User: The target is a Knr4/Smi1-like domain-containing protein from Bacteroidota.

Target sequence: MDYFDLVLEKIFSFENLGIKKMNNGAVLIGAAPHVAQKAFNHGIFKPLESKDIDFLEMENKTSLPKDYIDFLTQKSNGLNYFVGCLSFDGLRKQLGRDEEAAAQPFSLSDTNVWEKPKNAKPEYFFIGGYGYDGSKLYIDKITNKVHYCARRDATSLKEWNNFEEMMISETERIFKLFDDKGVRLVTSKETLPI

Starting nanobody, numbered sequentially along the chain: QVQLQESGGGLVQPGGSLRLSCAASGFDFDDYIMYWVRQAPEKGLEWVSTIDPNGERIYYKDSVKGRFTVSRDNAKNTLYLQMNSLKPEDAAQYYCARASPRSQYDLYFDYRGQGTQVTVSS

The predicted pose of the binder on its target:
């Protein structure tokens, strides 16, 4: 019905390649042995609670965009397409290197607190990125637009009007670039939105 | 296109030395963790060394510590592996590999070269 119905339709179309449900609530969909022995194409994670948002805002020393709070609390604590070809960040709660700790999203704080691109303004909130080169997506909290930028430079190279529009557009685009086993049909560079 | 090209392999006697090079192109080399990995016949890939983007944090497999030295020249987009005191068990196809910036799986590298063969004759 909303954009997340499309997300679920696309990632679960890979379910005949296997599903692994983790104790921490992660659901890994579609084994991808062509990438790595234990890899899965897609991942969704247990939605966050209000206290988790409070923690993220304290850790990041800023308010999170409302559209992303809604995503994190009502849909998923992050999202992973095609072994990180495109992924959306969340809260990492578990330490370690075991399989369960690996079944978590990339951390929102890694970019927003520690590795913020140059030219980033205070109202920018980074939410994910692309595996080819580490290029990033952010929400501009003043305009509510989503922007694509280079890994180290927040200058906007492409934009979408809001989070929902970006999610629909990028989900439809990315899933056309891979076959039904998650093997890429294009060059790695062509997985970028530009 | 991301490309990695290894060179510098060859035949060497036990105790000898080789220096491998890996020329990188098509990406911002100084933004990536790089690996050296190797594969002996009918064996799986084996991690050898890891080097951070700025070359400050370096890690080695225990069996090569003190004998191998990884380095990088970011101005030349080149990764190196100096291999000293070579042993027969070091014989393998050696690959350089770029770490994925968005994968959480251990030793997932999204690109590696064709490799260069190191043969140690006893």
């Amino acid at each position: 019905m909303d954009y997340f119905d499309l997300v679920l339709e696309k990632i679960f179309s890979f379910e005949n390649l296997g599903i692994k449900k983790m104790n921490n609530g992660a659901v890994l969909i579609g084994a991808a042995p062509h990438v790595a022995q234990k890899a899965f194409n897609h991942g969704i994670f247990k939605p966050l609670e209000s206290k988790d948002i409070d923690f993220l805002e304290m850790e990041n020393k800023t308010s999170l965009p409302k559209d992303y709070i809604d995503f994190l609390t009502q849909k998923s604590n992050g999202l992973n397409y095609f072994v990180g070809c495109l992924s959306f960040d969340g809260l990492r709660k578990q330490l370690g290197r075991d399989e369960e700790a690996a079944a978590q999203p990339f951390s929102l704080s890694d970019t927003n607190v520690w590795e913020k691109p140059k030219n980033a303004k205070p109202e920018y909130f980074f939410i994910g990125g692309y595996g080819y080169d580490g290029s990033k997506l952010y929400i501009d909290k003043i305009t509510n637009k989503v922007h694509y930028c280079a890994r180290r430079d927040a200058t906007s190279l492409k934009e979408w009007n809001n989070f929902e529009e970006m999610m629909i557009s990028e989900t439809e685009r990315i899933f056309k670039l891979f076959d039904d086993k998650g093997v890429r049909l294009v060059t790695s560079k062509e997985t970028l939105p530009i | 296109q991301v490309q990695l090209q290894e060179s510098g392999g060859g035949l060497v006697q036990p105790g000898g030395s080789l220096r491998l090079s890996c020329a990188a192109s098509g990406f911002d080399f100084d933004d990536y963790i790089m690996y050296w990995v190797r594969q002996a016949p009918e064996k799986g890939l084996e991690w050898v060394s890891t080097i951070d983007p700025n070359g400050e944090r370096i890690y080695y497999k225990d069996s090569v510590k003190g004998r191998f030295t990884v380095s990088r020249d970011n101005a030349k987009n080149t990764l190196y592996l100096q291999m000293n005191s070579l042993k027969p068990e070091d014989a393998a196809q050696y690959y350089c590999a770029r770490a994925s910036p968005r994968s959480q799986y251990d030793l997932y590298f999204d690109y590696r070269g064709q490799g260069t063969q190191v043969t140690v004759s006893s």

Expert: All structures and binding outcomes here are model predictions, not measurements.

User: What happens with glycine in place of the binder's Ser103, aspartate in place of Gln104 and phenylalanine in place of Asp106?

Expert: In CDR3, Ser103 grazes target Phe106, Gln104 rests on that ring and hydrogen-bonds to target Arg92, and Asp106 has no steady partner. The design is computed to be unfavorable, with no reliable pose, so the start remains the parent. Losing the glutamine's contacts may contribute.

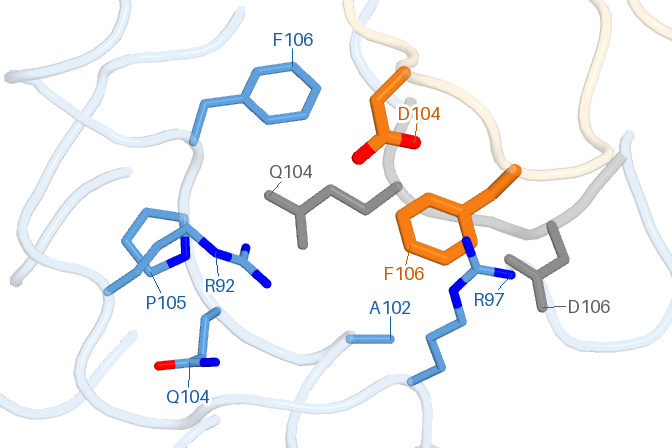
Binder edits Asp104 and Phe106 are overlaid on the parent's pose near target Arg92 and Phe106, with old side chains gray, new ones orange and target residues blue. Each close-up shows one of several predicted models, with close polar atoms joined by dashes; some don't hold up in repeat predictions, and the text doesn't count them.

User: And serine in place of Asp110?

Expert: This CDR3 aspartate only brushes target Gly131. Replacing it is computed to be unfavorable and leaves the pose uncertain. So faint a contact does not explain the result; perhaps the aspartate helps shape the loop.

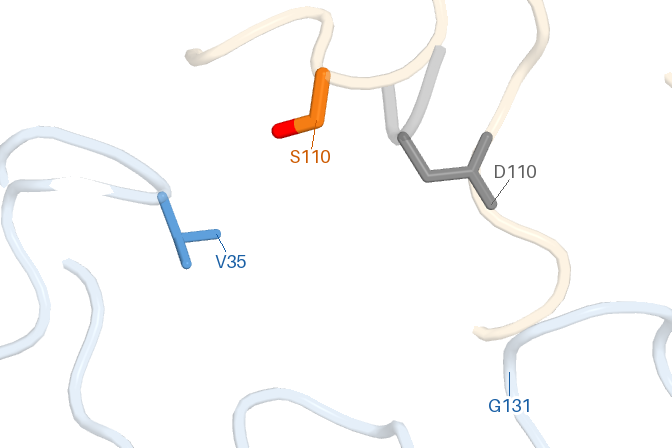
The Ser110 edit is overlaid on the parent's pose near target Val35 and Gly131.

User: What about glutamine in place of Asp31, isoleucine in place of Tyr105 and methionine in place of Tyr108?

Expert: Asp31 in CDR1 forms a salt bridge with target Arg152. Both CDR3 tyrosines lie against target Val83, with Tyr105 also bonding to the target's Phe40 backbone and Tyr108 touching its Val35. Together the edits are computed to be unfavorable. No clear pose emerges, possibly because a charge pair and two aromatic surfaces disappear.

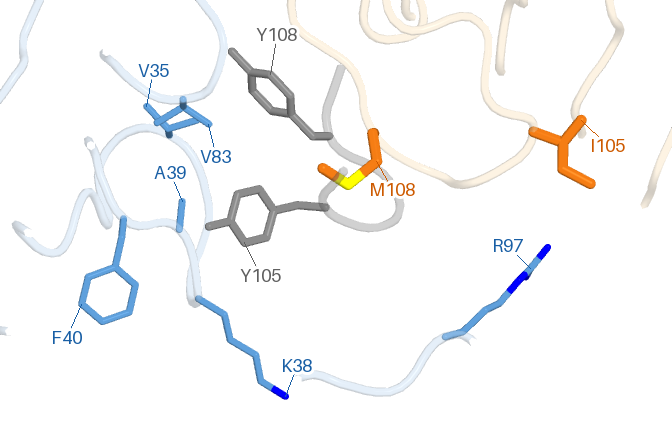
The Ile105 and Met108 edits are overlaid near target Val35, Phe40 and Val83.

User: Leucine in place of Tyr32 and aspartate in place of Pro101?

Expert: Tyr32 in CDR1 skims target residues 132 to 134 and Arg151, while Pro101 in CDR3 sits on target Gly131 and Gly134. The pair is computed to be unfavorable, without a dependable pose. A charged side chain may suit that glycine surface less than a rigid proline.

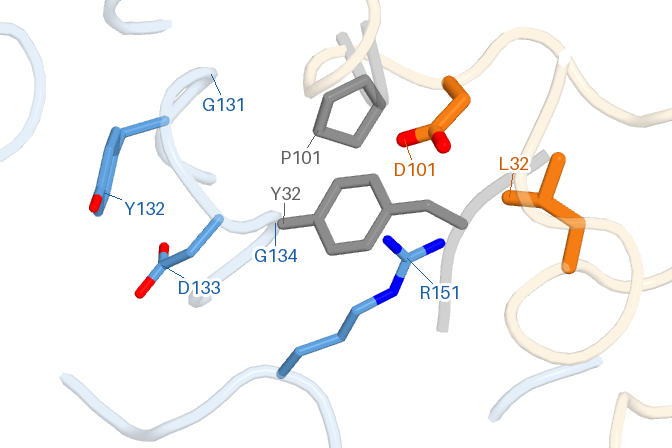
The Asp101 and Leu32 edits appear with target Gly131, Gly134 and Arg151.

User: How does phenylalanine in place of Arg98 fare?

Expert: Arg98, at the base of CDR3, hydrogen-bonds to the backbone of target Tyr132. This edit is computed to be unfavorable, and the binder's placement becomes uncertain. A phenyl ring cannot donate that bond, which may be the reason.

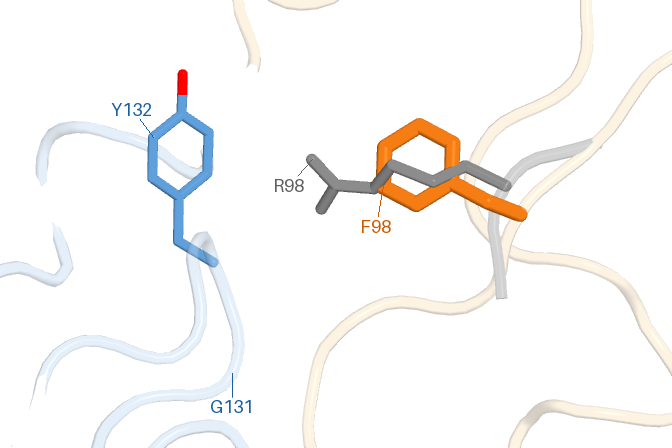
The Phe98 edit is overlaid beside target Gly131 and Tyr132.

User: What of arginine in place of Glu56, asparagine in place of Gln104 and tyrosine in place of Phe109?

Expert: Only Gln104 has steady contacts, with target Arg92 and Phe106; Glu56 in CDR2 and Phe109 in CDR3 have none. The design is computed to be favorable and becomes the parent. Asn104 stays on target Phe106 but bonds to the backbone of target Gln104. Tyr109 grazes target Val35, and Arg56 finds no steady partner. The shorter amide may fit better, though no edit is isolated.

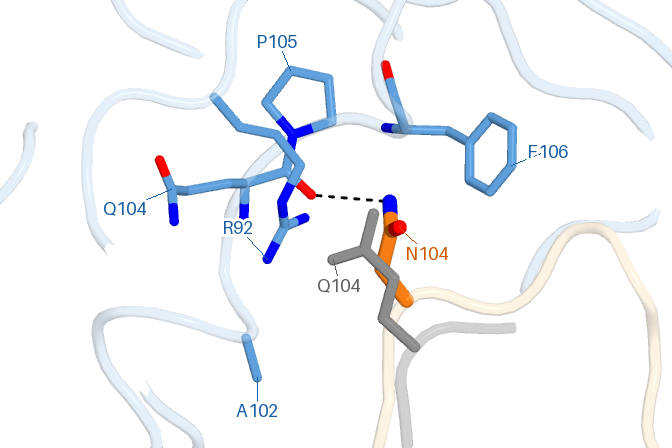
The Asn104 edit is shown with target Arg92, Gln104 and Phe106.

User: And leucine in place of both Asp52 and Ser103, with phenylalanine in place of Asp106?

Expert: Asp52 in CDR2 and Ser103 lack steady contacts, and Asp106 brushes target Arg97. This combination is computed to be favorable and is carried forward.

The pose shifts. Leu52 meets target Asp110, Trp114 and Glu115, Leu103 meets target Val83, and the backbone of binder Phe106 bonds to target Arg97 and Ala102. Binder Asp30 and Asp31 gain contacts with target Arg152 and Arg151, respectively, while binder Arg98 loses its bond. Removing a negative charge beside two target acids plausibly helps. Phenylalanine at 106 also appears in the unfavorable first design, so its context probably matters.

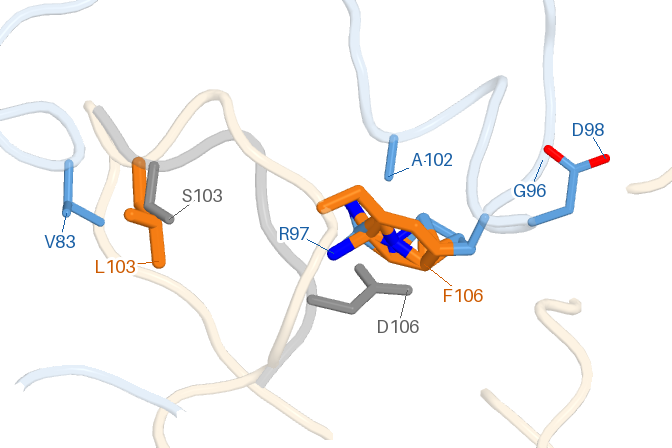
The Phe106 and Leu103 edits appear with target Val83, Arg97 and Ala102.

User: Aspartate in place of both Asn54 and Phe106, with arginine in place of Asn104?

Expert: Asn54 in CDR2 bonds to target Trp114 and Glu115, and Asn104 rests on target Phe106. The binder's own Phe106 bonds to target Arg97 and Ala102. The result is computed to be strongly unfavorable, with no trustworthy pose. Repulsion between Asp54 and target Glu115 is one possible cause.

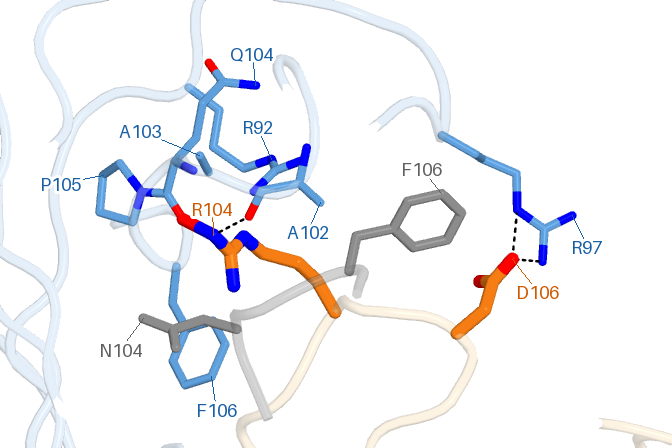
The Arg104 and Asp106 edits are drawn with target Arg97, Ala102 and Phe106.

User: What about tryptophan in place of Tyr35 and histidine in place of Tyr105?

Expert: Tyr35 in CDR1 lies against target Arg97 and hydrogen-bonds to it, while Tyr105 now touches target Leu28 and Asn80. Changing both is computed to be highly unfavorable and leaves the pose unresolved. Tryptophan, bulkier and lacking the hydroxyl, may fit poorly beside the arginine.

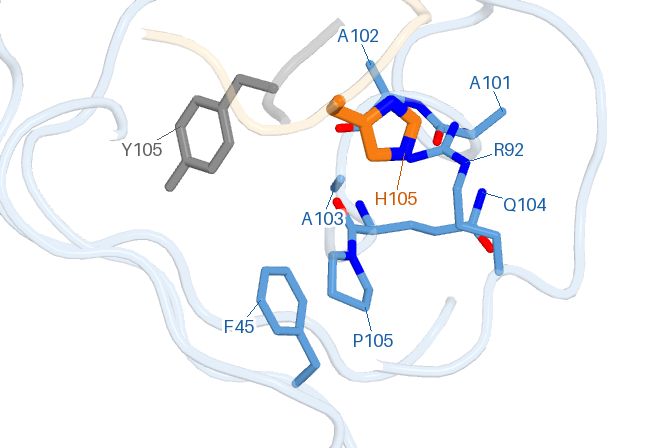
The His105 edit is overlaid near target Phe45, Arg92 and Ala102.

User: Serine in place of Gly55 and phenylalanine in place of Tyr109?

Expert: Gly55 in CDR2 grazes target Glu115, and Tyr109 now leans on target Arg97. These edits are computed to be strongly unfavorable, yielding no reliable pose. The CDR2 turn may need glycine's flexibility, or the tyrosine hydroxyl may matter near the arginine.

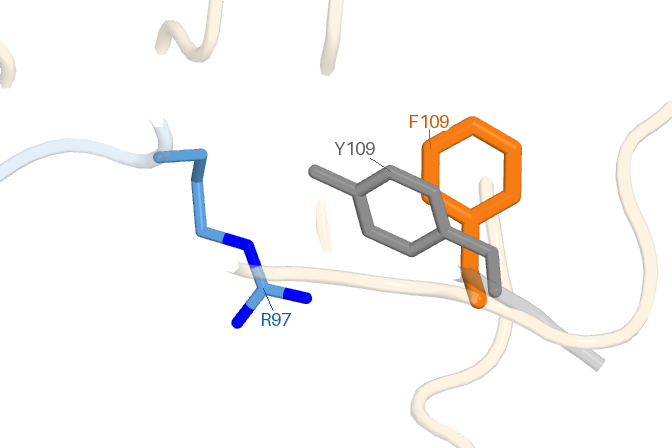
The Phe109 edit is overlaid beside target Arg97.

User: And serine in place of Asn54?

Expert: Asn54 bonds to the backbone of target Trp114, and both presses against and bonds to target Glu115. Serine is computed to be favorable, giving a new parent. It keeps the two hydrogen bonds to Glu115, and binder Arg56 settles onto target Trp114. A smaller, neutral donor seems to serve the glutamate while leaving its neighbors room.

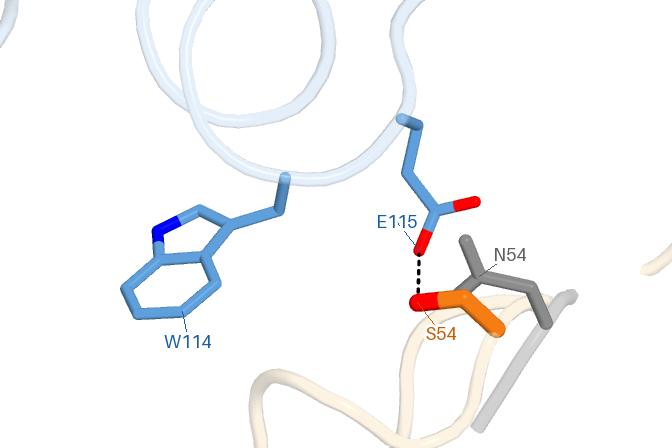
The Ser54 edit appears with target Trp114 and Glu115.

User: How about isoleucine in place of Tyr59 and tyrosine in place of Phe106?

Expert: Tyr59 in CDR2 covers target Leu95 and Asp110, hydrogen-bonding to the latter. Binder Phe106 now touches target Lys38 and Glu99. The design is computed to be markedly unfavorable. Ile59 keeps only target Leu95, while Tyr106 contacts target Lys38, Ala39 and Arg97. Binder Ile33 loses target Phe106, and binder Arg102 loses target Gly131. The missing bond to Asp110 is a plausible contributor.

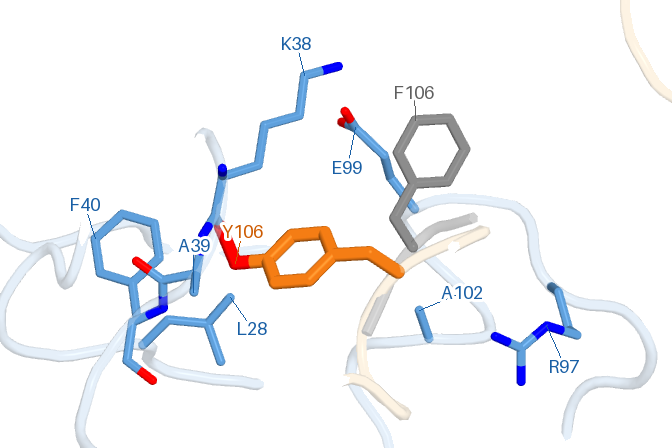
The Tyr106 edit is shown among target Lys38, Ala39, Arg97 and Glu99.

User: Tryptophan in place of Asp31 and lysine in place of Pro53?

Expert: Asp31 forms salt bridges with target Arg151 and Arg152, and Pro53 in CDR2 rests on target Glu115. This pair is computed to be strongly unfavorable. In a shifted pose, Trp31 touches all three target residues but cannot pair charges. Lys53 bridges to Glu115 yet sits close to the positive Arg151. Repulsion and the lost bridges probably outweigh the gains, which include a bridge from binder Asp28 to target Arg152.

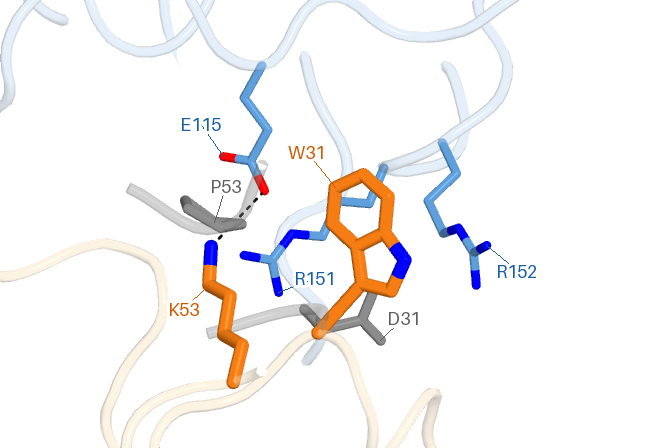
The Trp31 and Lys53 edits appear with target Glu115, Arg151 and Arg152.

User: What of asparagine in place of Tyr35, tyrosine in place of Leu52 and glutamate in place of Arg102?

Expert: Tyr35 holds target Arg97, and Leu52 lies against target Asp110, Trp114 and Glu115. Arg102 in CDR3 pairs with target Asp89, bonds to its Ser87, and lies along its Phe106 and residues 128 to 131. The set is computed to be highly unfavorable, and no clear pose remains. Reversing the charge facing Asp89 is a likely cause, though the other edits may add to it.

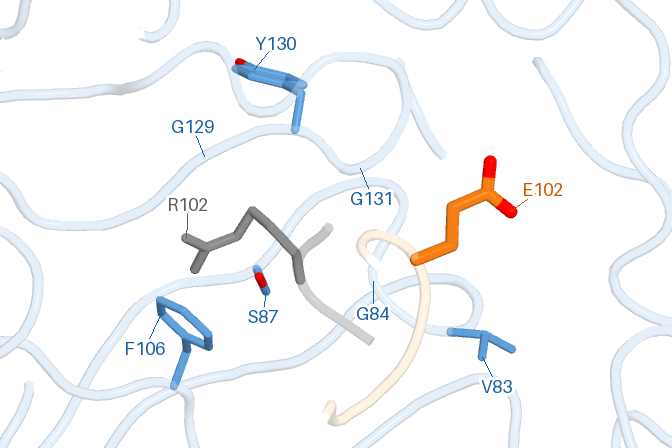
The Glu102 edit is overlaid near target Ser87, Phe106 and Tyr130.

User: Threonine in place of Ala99 and methionine in place of Leu107?

Expert: Within CDR3, Ala99 has no steady contact and Leu107 only skims target Arg97. The pair is computed to be favorable, and this design becomes the parent. Thr99 grazes that arginine, while Met107 lies against it and adds a backbone-to-backbone hydrogen bond. Binder Pro101 gains target Asp133 and Asn104 regains its bond to target Gln104, although Asp31 loses its bridge to target Arg151. The loop may now wrap the target's Arg97 more closely.

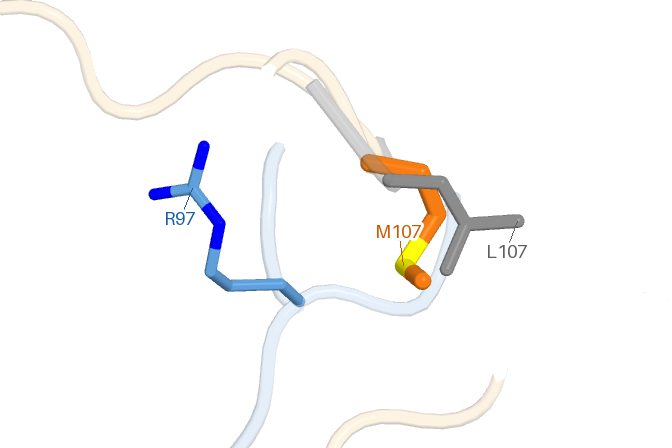
The Met107 edit is drawn beside target Arg97.

User: And asparagine in place of Asp30, isoleucine in place of Tyr32 and tyrosine in place of Arg56?

Expert: In CDR1, Asp30 and Tyr32 lightly touch target Arg152 and Arg151, respectively; Arg56 rests on target Trp114. The outcome is computed to be unfavorable. Asn30 and Tyr56 keep their predecessors' contacts, while Ile32 has none. Binder Asp31 recovers its second bridge, but Asn104 and Met107 lose their bonds to the target backbone, suggesting an indirect cost in CDR3.

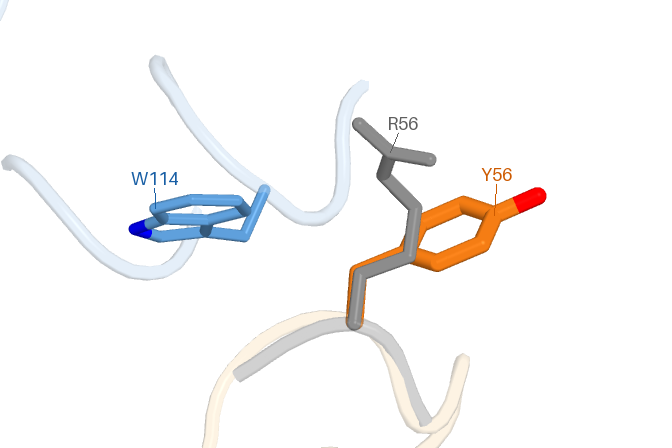
The Tyr56 edit appears beside target Trp114.

User: Tryptophan in place of Arg56, serine in place of Arg102 and threonine in place of Phe106?

Expert: Arg56 touches target Trp114, Arg102 has its network around target Ser87 and Asp89, and binder Phe106 meets target Lys38, Asp98 and Glu99. This design is computed to be strongly unfavorable. The pose shifts, with Trp56 still on target Trp114 and the Thr106 backbone bonding to target Arg97. Ser102 merely brushes target Tyr130, so losing the arginine's network is probably a major cost.

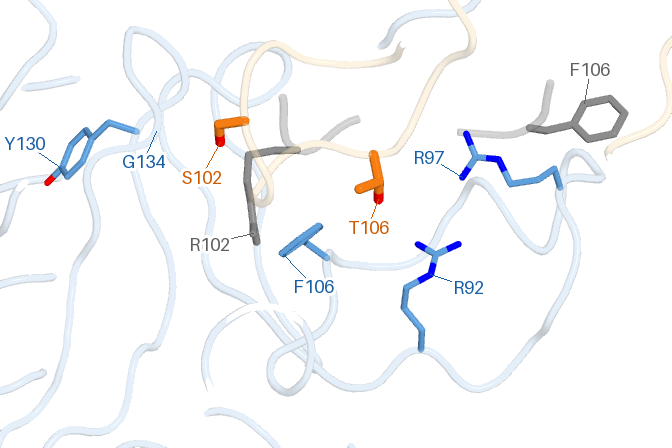
The Ser102 and Thr106 edits appear near target Arg97, Phe106 and Tyr130, with the parent overlaid on the new pose.

User: What about valine in place of Leu52?

Expert: Leu52 sits against target Asp110, Trp114 and Glu115. This single edit is computed to be strongly unfavorable, leaving no dependable pose. Valine is shorter and branches nearer the backbone, so reach and shape seem to matter beyond hydrophobicity.

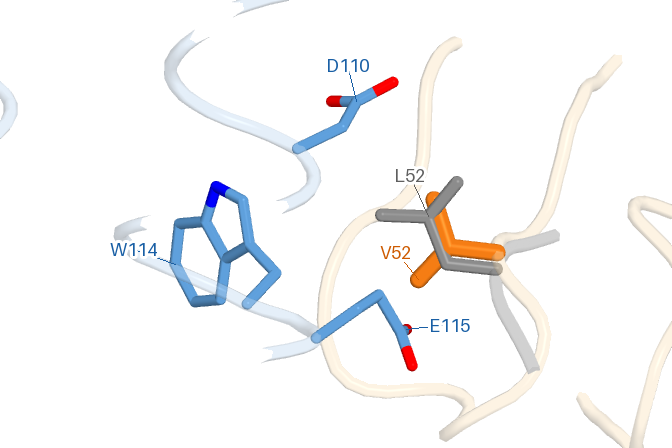
The Val52 edit is shown with target Asp110, Trp114 and Glu115.

User: Which design is best overall?

Expert: It is the current parent, carrying Leu52, Ser54, Arg56, Thr99, Leu103, Asn104, Phe106, Met107 and Tyr109. It is computed to be far more favorable than the start, with a confidently predicted interface.

Its sequence: QVQLQESGGGLVQPGGSLRLSCAASGFDFDDYIMYWVRQAPEKGLEWVSTILPSGRRIYYKDSVKGRFTVSRDNAKNTLYLQMNSLKPEDAAQYYCARTSPRLNYFMYYDYRGQGTQVTVSS

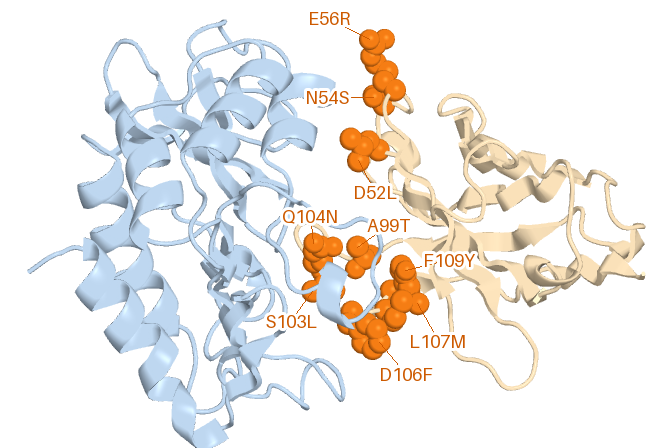
The whole complex shows the target in pale blue and the binder in pale orange, with side chains changed from the start as orange spheres.

User: What does this target want from a binder?

Expert: The predictions favor arginine at binder position 102, reaching target Ser87 and Asp89, and aspartate at 31, facing target Arg151 and Arg152. They favor surrounding target Arg97 with binder Tyr35, Tyr109, framework Trp47 and the CDR3 backbone around Met107. Against target Asp110, Trp114 and Glu115, they favor a CDR2 with leucine at 52, a small neutral hydrogen-bond donor at 54 and tyrosine at 59. Of these preferences, only those at 52 and 54 rest on single edits.

They disfavor shortening binder Leu52 to valine and, in the starting design, phenylalanine at 98 or serine at 110. Less directly, the combined edits argue against removing the binder's charges at 31 or 102, placing an acid at 54 or a base at 53, and giving up the tyrosines that hydrogen-bond to target Arg97 and Asp110.